# Designing a nanobody against the RelE endonuclease

The target is the mRNA-degrading endonuclease RelE of the RelBE toxin-antitoxin system, from Actinomycetes.

Target sequence: MSDERLWRVELTSPAIRDLGRIPPRYASAIVEFLTAVLPIDPPRMGKPMHNELEGLQGARRGDYRVLYRIDQEQNALFVIRIDHCGRIYRTR

Starting nanobody (numbered sequentially, not by an antibody scheme): EVQLVESGGGLVQAGGSLRLSCAASGSILSSNISRWYRQAPGKQRELVASILLGRFPYYVDSVKGRFTISRDNAENTLYLQMNSLKPEDTAVYYCWDLPGRRGNKAYWGQGTQVTVSS

This is the structural model for those sequences.
Amino acid sequence: MSDERLWRVELTSPAIRDLGRIPPRYASAIVEFLTAVLPIDPPRMGKPMHNELEGLQGARRGDYRVLYRIDQEQNALFVIRIDHCGRIYRTR
Amino acid sequence: EVQLVESGGGLVQAGGSLRLSCAASGSILSSNISRWYRQAPGKQRELVASILLGRFPYYVDSVKGRFTISRDNAENTLYLQMNSLKPEDTAVYYCWDLPGRRGNKAYWGQGTQVTVSS
């Protein structure tokens, strides 16, 4: 068995609020991703973002996008936002 | 060294309920991700439920609606409320915890036996 190195998962206050606004049945898939998938290999589980989001990763789960930053030095990932794909947000 | 200790297992008839607890022996650390696993004889260990930040749960389909994972942040104790138990829920149940501090080491409990008679 290879050495299993798990990444620490942190959520920003906006991301926690985002997740808290999602109905539980849809949030379940996101929680599975954050707890069982992302901690294993964060660079492979999403796609690099570009332009103003340079340095962040984006991953889709259902109708939602998880936006996160990988910190190699801390061996941690920071979930920045969780938002609905195609939904228009007028404010943050 | 931190060890996780499960309790609350036992023998129960189908349709019954049990509440499992998992507490840390030694220094209590904040936990970002906690899980319950189970392993039936001759089978591989499988995920049952996870909870993120003690607030956001996930359940595998076979237990959804019957089991509830929760965490008491004041006591740093992880729970699994198991209702409507079925013989196929018979297994050794293990808690698993990933503290939120640097080092990212996951901890396993020793397991507690749950036996559901038909």
């Amino acid at each position: 068995m290879s050495d299993e190195r798990l990444w620490r998962v942190e959520l920003t206050s906006p991301a926690i609020r985002d997740l808290g606004r999602i109905p539980p049945r849809y949030a379940s898939a996101i929680v599975e991703f954050l707890t069982a998938v992302l901690p294993i290999d964060p660079p492979r589980m999403g796609k690099p973002m570009h332009n103003e989001l340079e340095g962040l990763q984006g991953a889709r789960r259902g109708d939602y996008r998880v936006l996160y930053r990988i910190d190699q030095e801390q061996n941690a990932l920071f979930v920045i936002r969780i938002d609905h794909c195609g939904r228009i947000y007028r404010t943050r | 060294e931190v060890q996780l200790v499960e309790s609350g297992g036992g023998l129960v008839q189908a349709g019954g309920s049990l509440r499992l607890s998992c507490a840390a022996s030694g220094s209590i650390l904040s936990s970002n991700i906690s899980r319950w696993y189970r392993q039936a004889p001759g089978k591989q260990r499988e995920l049952v439920a996870s909870i993120l930040l003690g607030r956001f749960p996930y359940y595998v389909d076979s237990v959804k609606g019957r089991f509830t994972i929760s965490r008491d942040n004041a006591e740093n104790t992880l729970y699994l409320q198991m209702n409507s138990l079925k013989p196929e829920d018979t297994a050794v149940y293990y808690c698993w915890d990933l503290p939120g501090r640097r080092g990212n080491k996951a901890y396993w409990g020793q397991g507690t036996q749950v036996t559901v008679s038909s």

Every structure and outcome here comes from computer prediction, and none has been measured in an experiment.

## 1. N32I

Predicted affinity is far lower for N32I than for the starting nanobody. In CDR1, N32 hydrogen-bonds to the backbone of the target's strand residue V9. Isoleucine has no polar group to do this, and the mutant cannot be placed reliably on the target, which suggests that the bond helps position the binder.

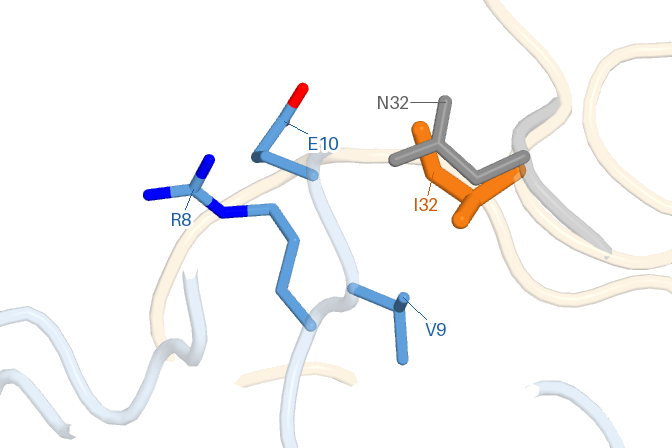
N32I is overlaid on the earlier pose near target R8, V9 and E10, with the old side chain gray, the new one orange and target residues blue. Each close-up shows one of several predicted models, with close polar atoms joined by dashes; only those that persist from model to model count as bonds in the text.

## 2. N104R

With N104R, in CDR3, the ranking is essentially unchanged. The asparagine hydrogen-bonds to the backbone of target L6. The arginine keeps a link to L6, backbone to backbone, but brings its positive charge near target R5, and binder G100 loses its hydrogen bond to target R8. The starting design stays in place.

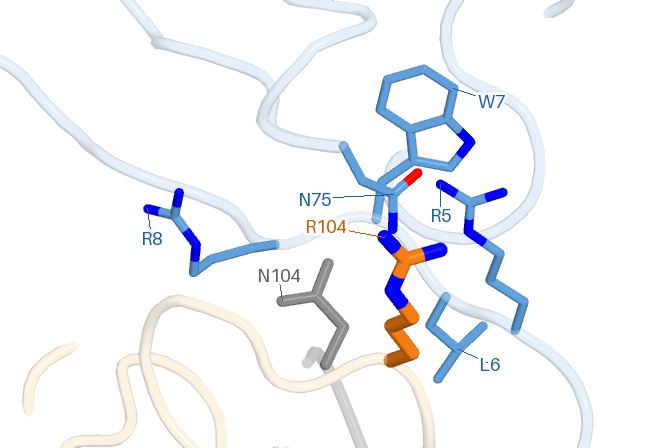
N104R is shown with target R5, L6, W7, R8 and N75.

## 3. L53N

L53N, in CDR2, gives a predicted gain. The leucine rests against target L11 and I16, whereas the asparagine only grazes V9 and L11. Nearby contacts shift: binder L52 picks up target V9 as I33 lets go of it, and binder F56 trades target G20 for L11. The smaller, polar residue may let its neighbors settle better. This mutant becomes the best design so far.

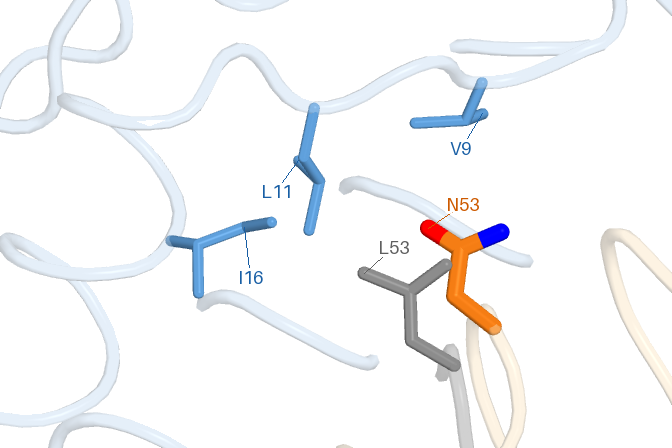
L53N is shown with target V9, L11 and I16.

## 4. F56Y

The modelled interaction gets much weaker with F56Y. This CDR2 phenylalanine lies on a hydrophobic patch formed by target L11, I16, L19 and V31. Tyrosine keeps all but I16, while binder N104 loses its hydrogen bonds to the backbone of target L6 and N75. The added hydroxyl may suit this greasy surface poorly and shift the binder, so the replacement is dropped.

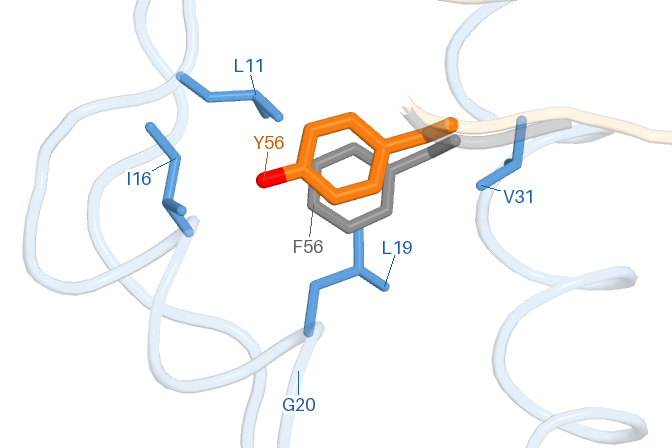
F56Y is shown with target L11, I16, L19, G20 and V31.

## 5. L98F

Predicted affinity is higher with L98F. In CDR3, the leucine only brushes target L6 and W7, but phenylalanine sits firmly against L6, W7 and R8. Its broad ring probably covers surface that leucine cannot reach, outweighing the loss of binder N104's hydrogen bonds to target L6 and N75. The best design so far now carries L53N/L98F.

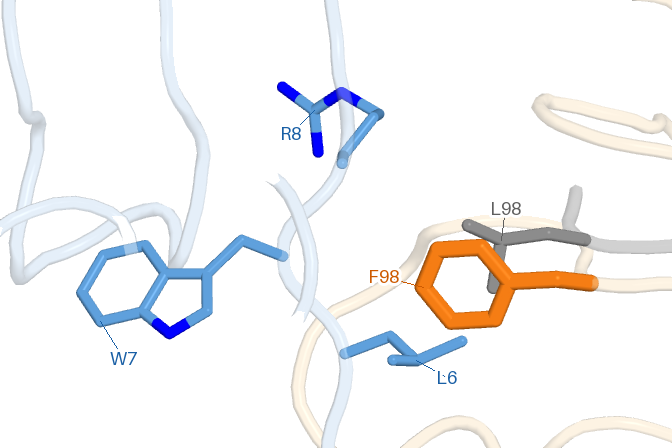
L98F is shown with target L6, W7 and R8.

## 6. K105R

K105R makes no appreciable difference to predicted affinity. This CDR3 lysine has no consistent partner, and arginine makes only glancing contact with S2, D3 and E4 near the target's N-terminus. The charge is the same and the position peripheral, which probably explains the indifference. Lysine stays.

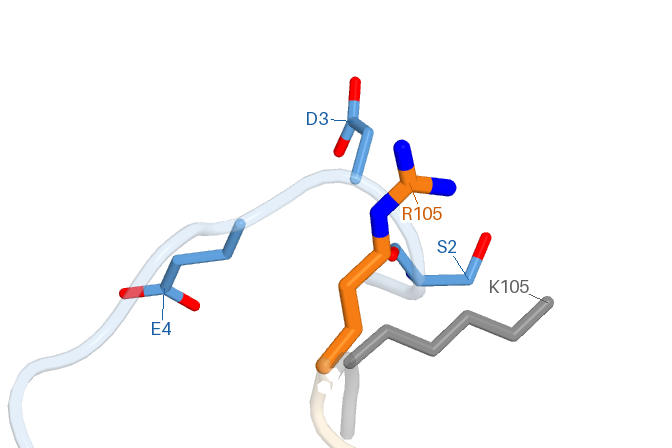
K105R is shown with target S2, D3 and E4.

## 7. F98Q/G100I

The double mutant F98Q/G100I ranks much worse than the best design so far. Glutamine only skims the target's L6, W7 and R8, which the ring covered. Isoleucine sits loosely by target R8 and E10, without the backbone hydrogen bond that glycine made to R8. Binder N32 and L52 also lose packing against target R8 and V9, respectively. Either CDR3 replacement could be responsible, and neither is kept.

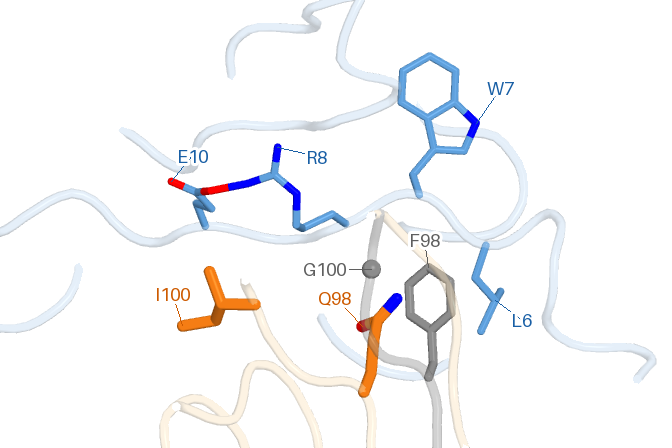
F98Q/G100I is shown with target L6, W7, R8 and E10.

## 8. L52Y

A large predicted loss follows L52Y. This CDR2 leucine nestles between the target's strand (V9, L11) and helix (L34, T35). Tyrosine keeps the strand contacts and even hydrogen-bonds to the backbone there, but it gives up L34 and T35, and binder Y58 loses target V31. Bridging strand and helix appears to matter more than the new hydrogen bonds, and leucine stays.

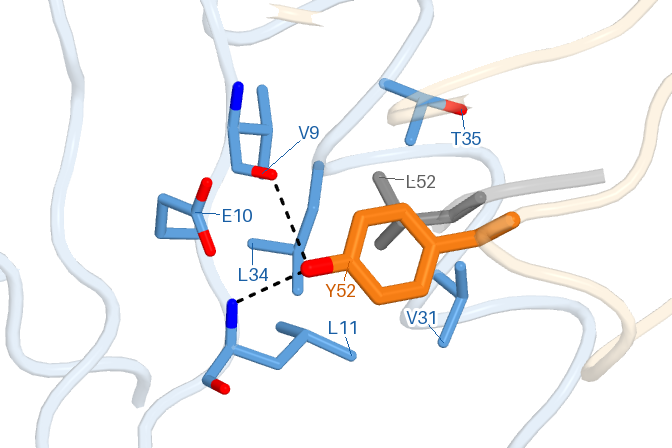
L52Y is shown with target V9, E10, L11, V31, L34 and T35.

## 9. I33L

I33L makes the modelled interaction much weaker. In CDR1, isoleucine touches target T35 and P39, while leucine reaches only T35. Binder N32 also loses its packing against target R8 and its hydrogen bond to V9, and binder L52 slips off V9. The side chains are isomers, so shape is the likely cause: isoleucine branches closer to the backbone and may hold its neighbor in position. It is retained.

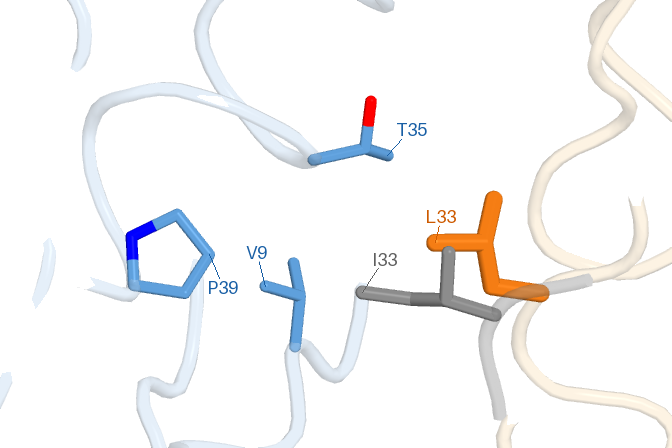
I33L is shown with target V9, T35 and P39.

## 10. F56I/N104R

Together, F56I/N104R raise predicted affinity. Of the hydrophobic patch that F56 covered, I56 touches only target V31. At the other end, N104 had been merely grazing target E4. R104 lies along target R5, L6, W7 and N75 and hydrogen-bonds to the backbone of R5 and L6, despite the like charge of R5. Elsewhere, binder N53 gains a hydrogen bond to target E10, Y58 meets target S28, and R101 leans on target R8.

N104R alone was neutral in an earlier background and F56I is never tried alone, so neither can claim the gain. Both join the best design so far.

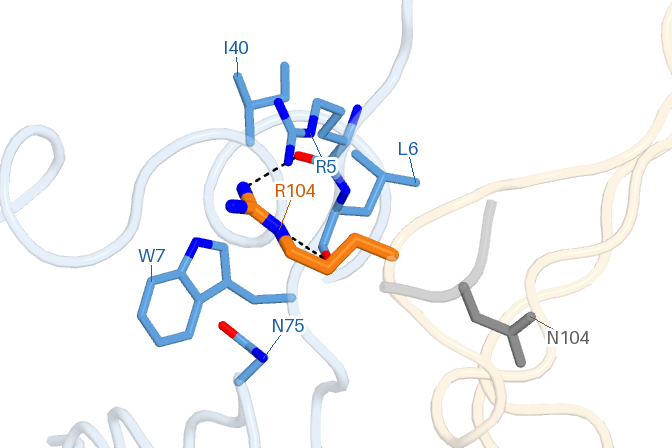
N104R is shown with target R5, L6, W7, I40 and N75, with the old binder overlaid on the new pose.

## 11. R35N

Predicted affinity is far lower with R35N, and the prediction no longer settles on a dependable complex. The CDR1 arginine hydrogen-bonds to the backbone of the target's helical T35. Asparagine can also donate hydrogen bonds, but it is uncharged and probably too short to span the gap. Arginine stays.

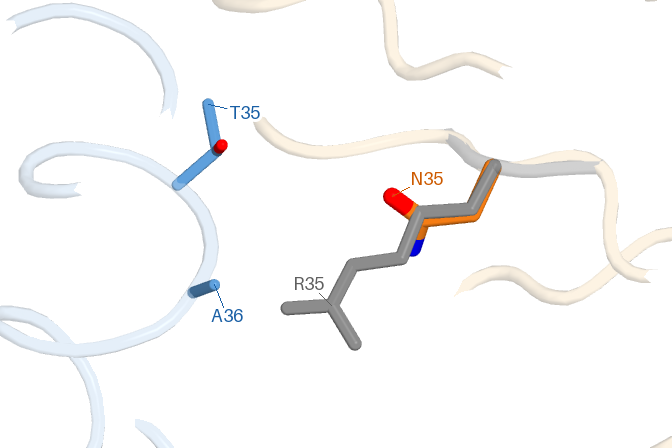
R35N is overlaid on the earlier pose near target T35 and A36.

## 12. N32Y

N32Y ranks far worse, and its position on the target is uncertain. By now binder N32 fits against target R8 and V9 as well as bonding to the V9 backbone. Tyrosine has a polar group, but at the far end of a bulky ring. Taken with N32I, this suggests that the site needs a short hydrogen-bonding side chain, and asparagine is kept.

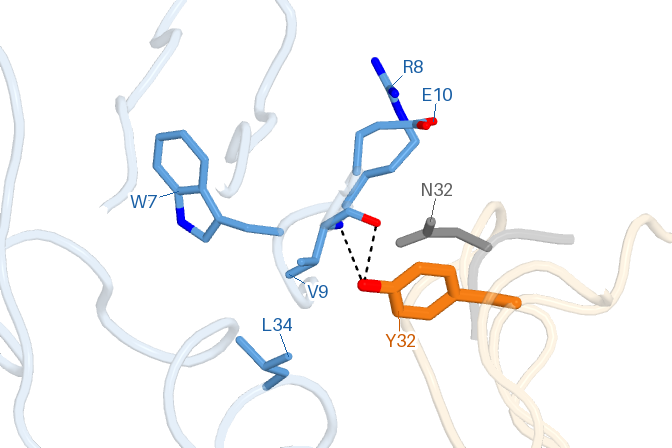
N32Y is shown with target W7, R8, V9, E10 and L34.

## 13. L52V/N53A

For L52V/N53A the predicted loss is large, with no trustworthy binding arrangement. Binder L52 was contacting target V9, L11 and T35, and N53 was hydrogen-bonding to target E10. Valine may be too short to bridge strand and helix, and alanine's side chain cannot make the bond. Their effects cannot be separated, and both are discarded.

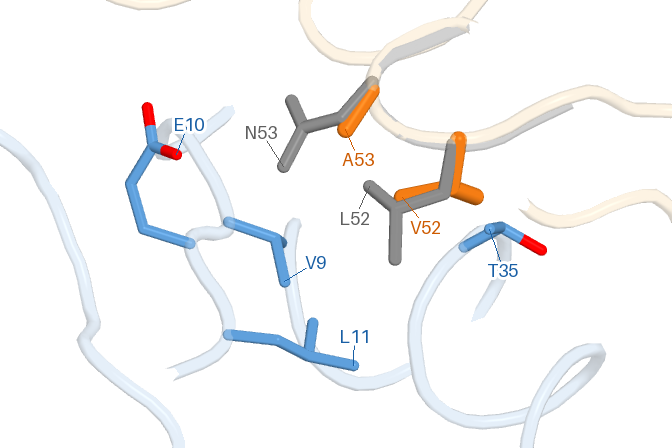
L52V/N53A is overlaid on the earlier pose near target V9, E10, L11 and T35.

## 14. L52E/N53M

The modelled interaction is much weaker for L52E/N53M, which also yields no reliable complex. Glutamate would put a charge against the target's nonpolar V9 and L11, while methionine is a poor hydrogen-bond partner for target E10. Either mismatch could explain the result, and the best design so far is unchanged.

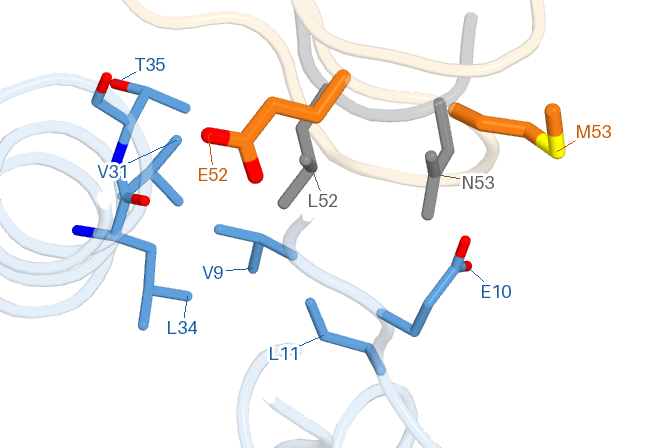
L52E/N53M is overlaid on the earlier pose near target V9, E10, L11, V31, L34 and T35.

## 15. N53H

N53H leaves predicted affinity about level. Histidine preserves asparagine's hydrogen bond to target E10, rests against that residue and adds a bond to the backbone of target V9. The shared ability to bond with E10 may be why it is tolerated, though the extra contacts bring no clear benefit. Asparagine stays.

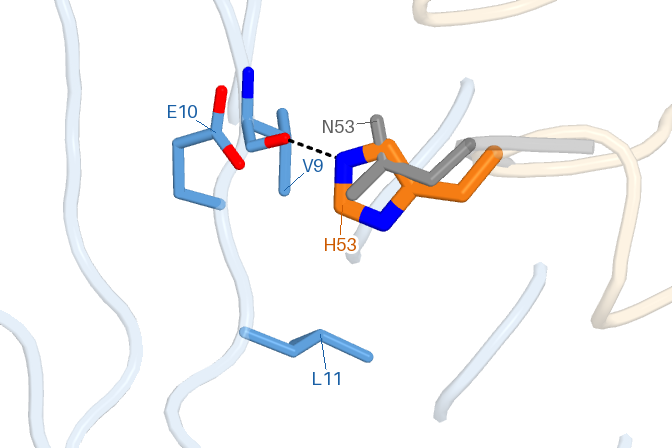
N53H is shown with target V9, E10 and L11.

## 16. F98Y

With F98Y, the design ranks much worse. Tyrosine covers target L6, W7 and R8 as phenylalanine does, and adds hydrogen bonds to the backbone of L6 and R8. However, binder I33 loses target P39, and binder R101 moves off target R8. Accommodating the hydroxyl may shift the binder, although the contacts do not fully explain so large a drop. Phenylalanine is kept.

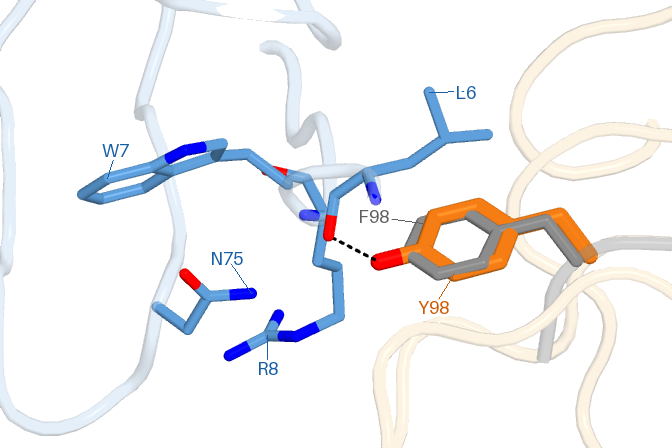
F98Y is shown with target L6, W7, R8 and N75.

## The final design and what RelE asks of a binder

The best design overall is L53N/F56I/L98F/N104R. It ranks far better than the starting nanobody, and its interface is predicted with confidence.

Final sequence: EVQLVESGGGLVQAGGSLRLSCAASGSILSSNISRWYRQAPGKQRELVASILNGRIPYYVDSVKGRFTISRDNAENTLYLQMNSLKPEDTAVYYCWDFPGRRGRKAYWGQGTQVTVSS

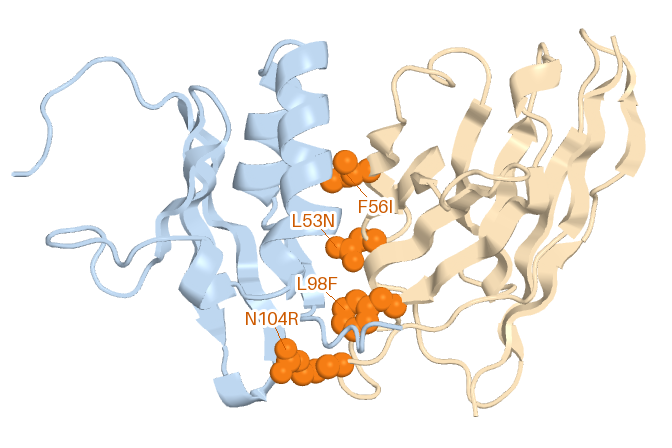
The final complex shows the target in pale blue and the binder in pale orange, with side chains that differ from the start as orange spheres.

The predictions favor a binder that grips both the target's early loop and strand, from E4 to L11, and its helical surface from S28 to P39.

Along the loop and strand, they favor a short polar side chain at binder position 32 to bond with the V9 backbone, and phenylalanine at 98 to cover L6, W7 and R8. Asparagine or histidine at 53 suits target E10, which also forms a salt bridge with binder R101. Binder W96 contacts target E4 and L6, G100 bonds to R8 through its backbone, and R104 lies along R5 to W7, though arginine there is favored only as part of F56I/N104R.

Toward the helix, they favor leucine at binder position 52 to bridge target V9 and L11 to T35, isoleucine at 33 against T35 and P39, and a long arginine at 35 to reach the T35 backbone. A nonpolar residue at 56, together with Y58, covers target V31.

The predictions argue against hydrophobic or bulky replacements at binder position 32, leucine at 33, shortening R35, and tyrosine at 52, 56 or 98. They also disfavor the tested pairs that remove L52 with N53, or F98 with G100. On this surface, a new hydrogen bond is no guarantee of a predicted gain, especially when neighboring residues lose their fit.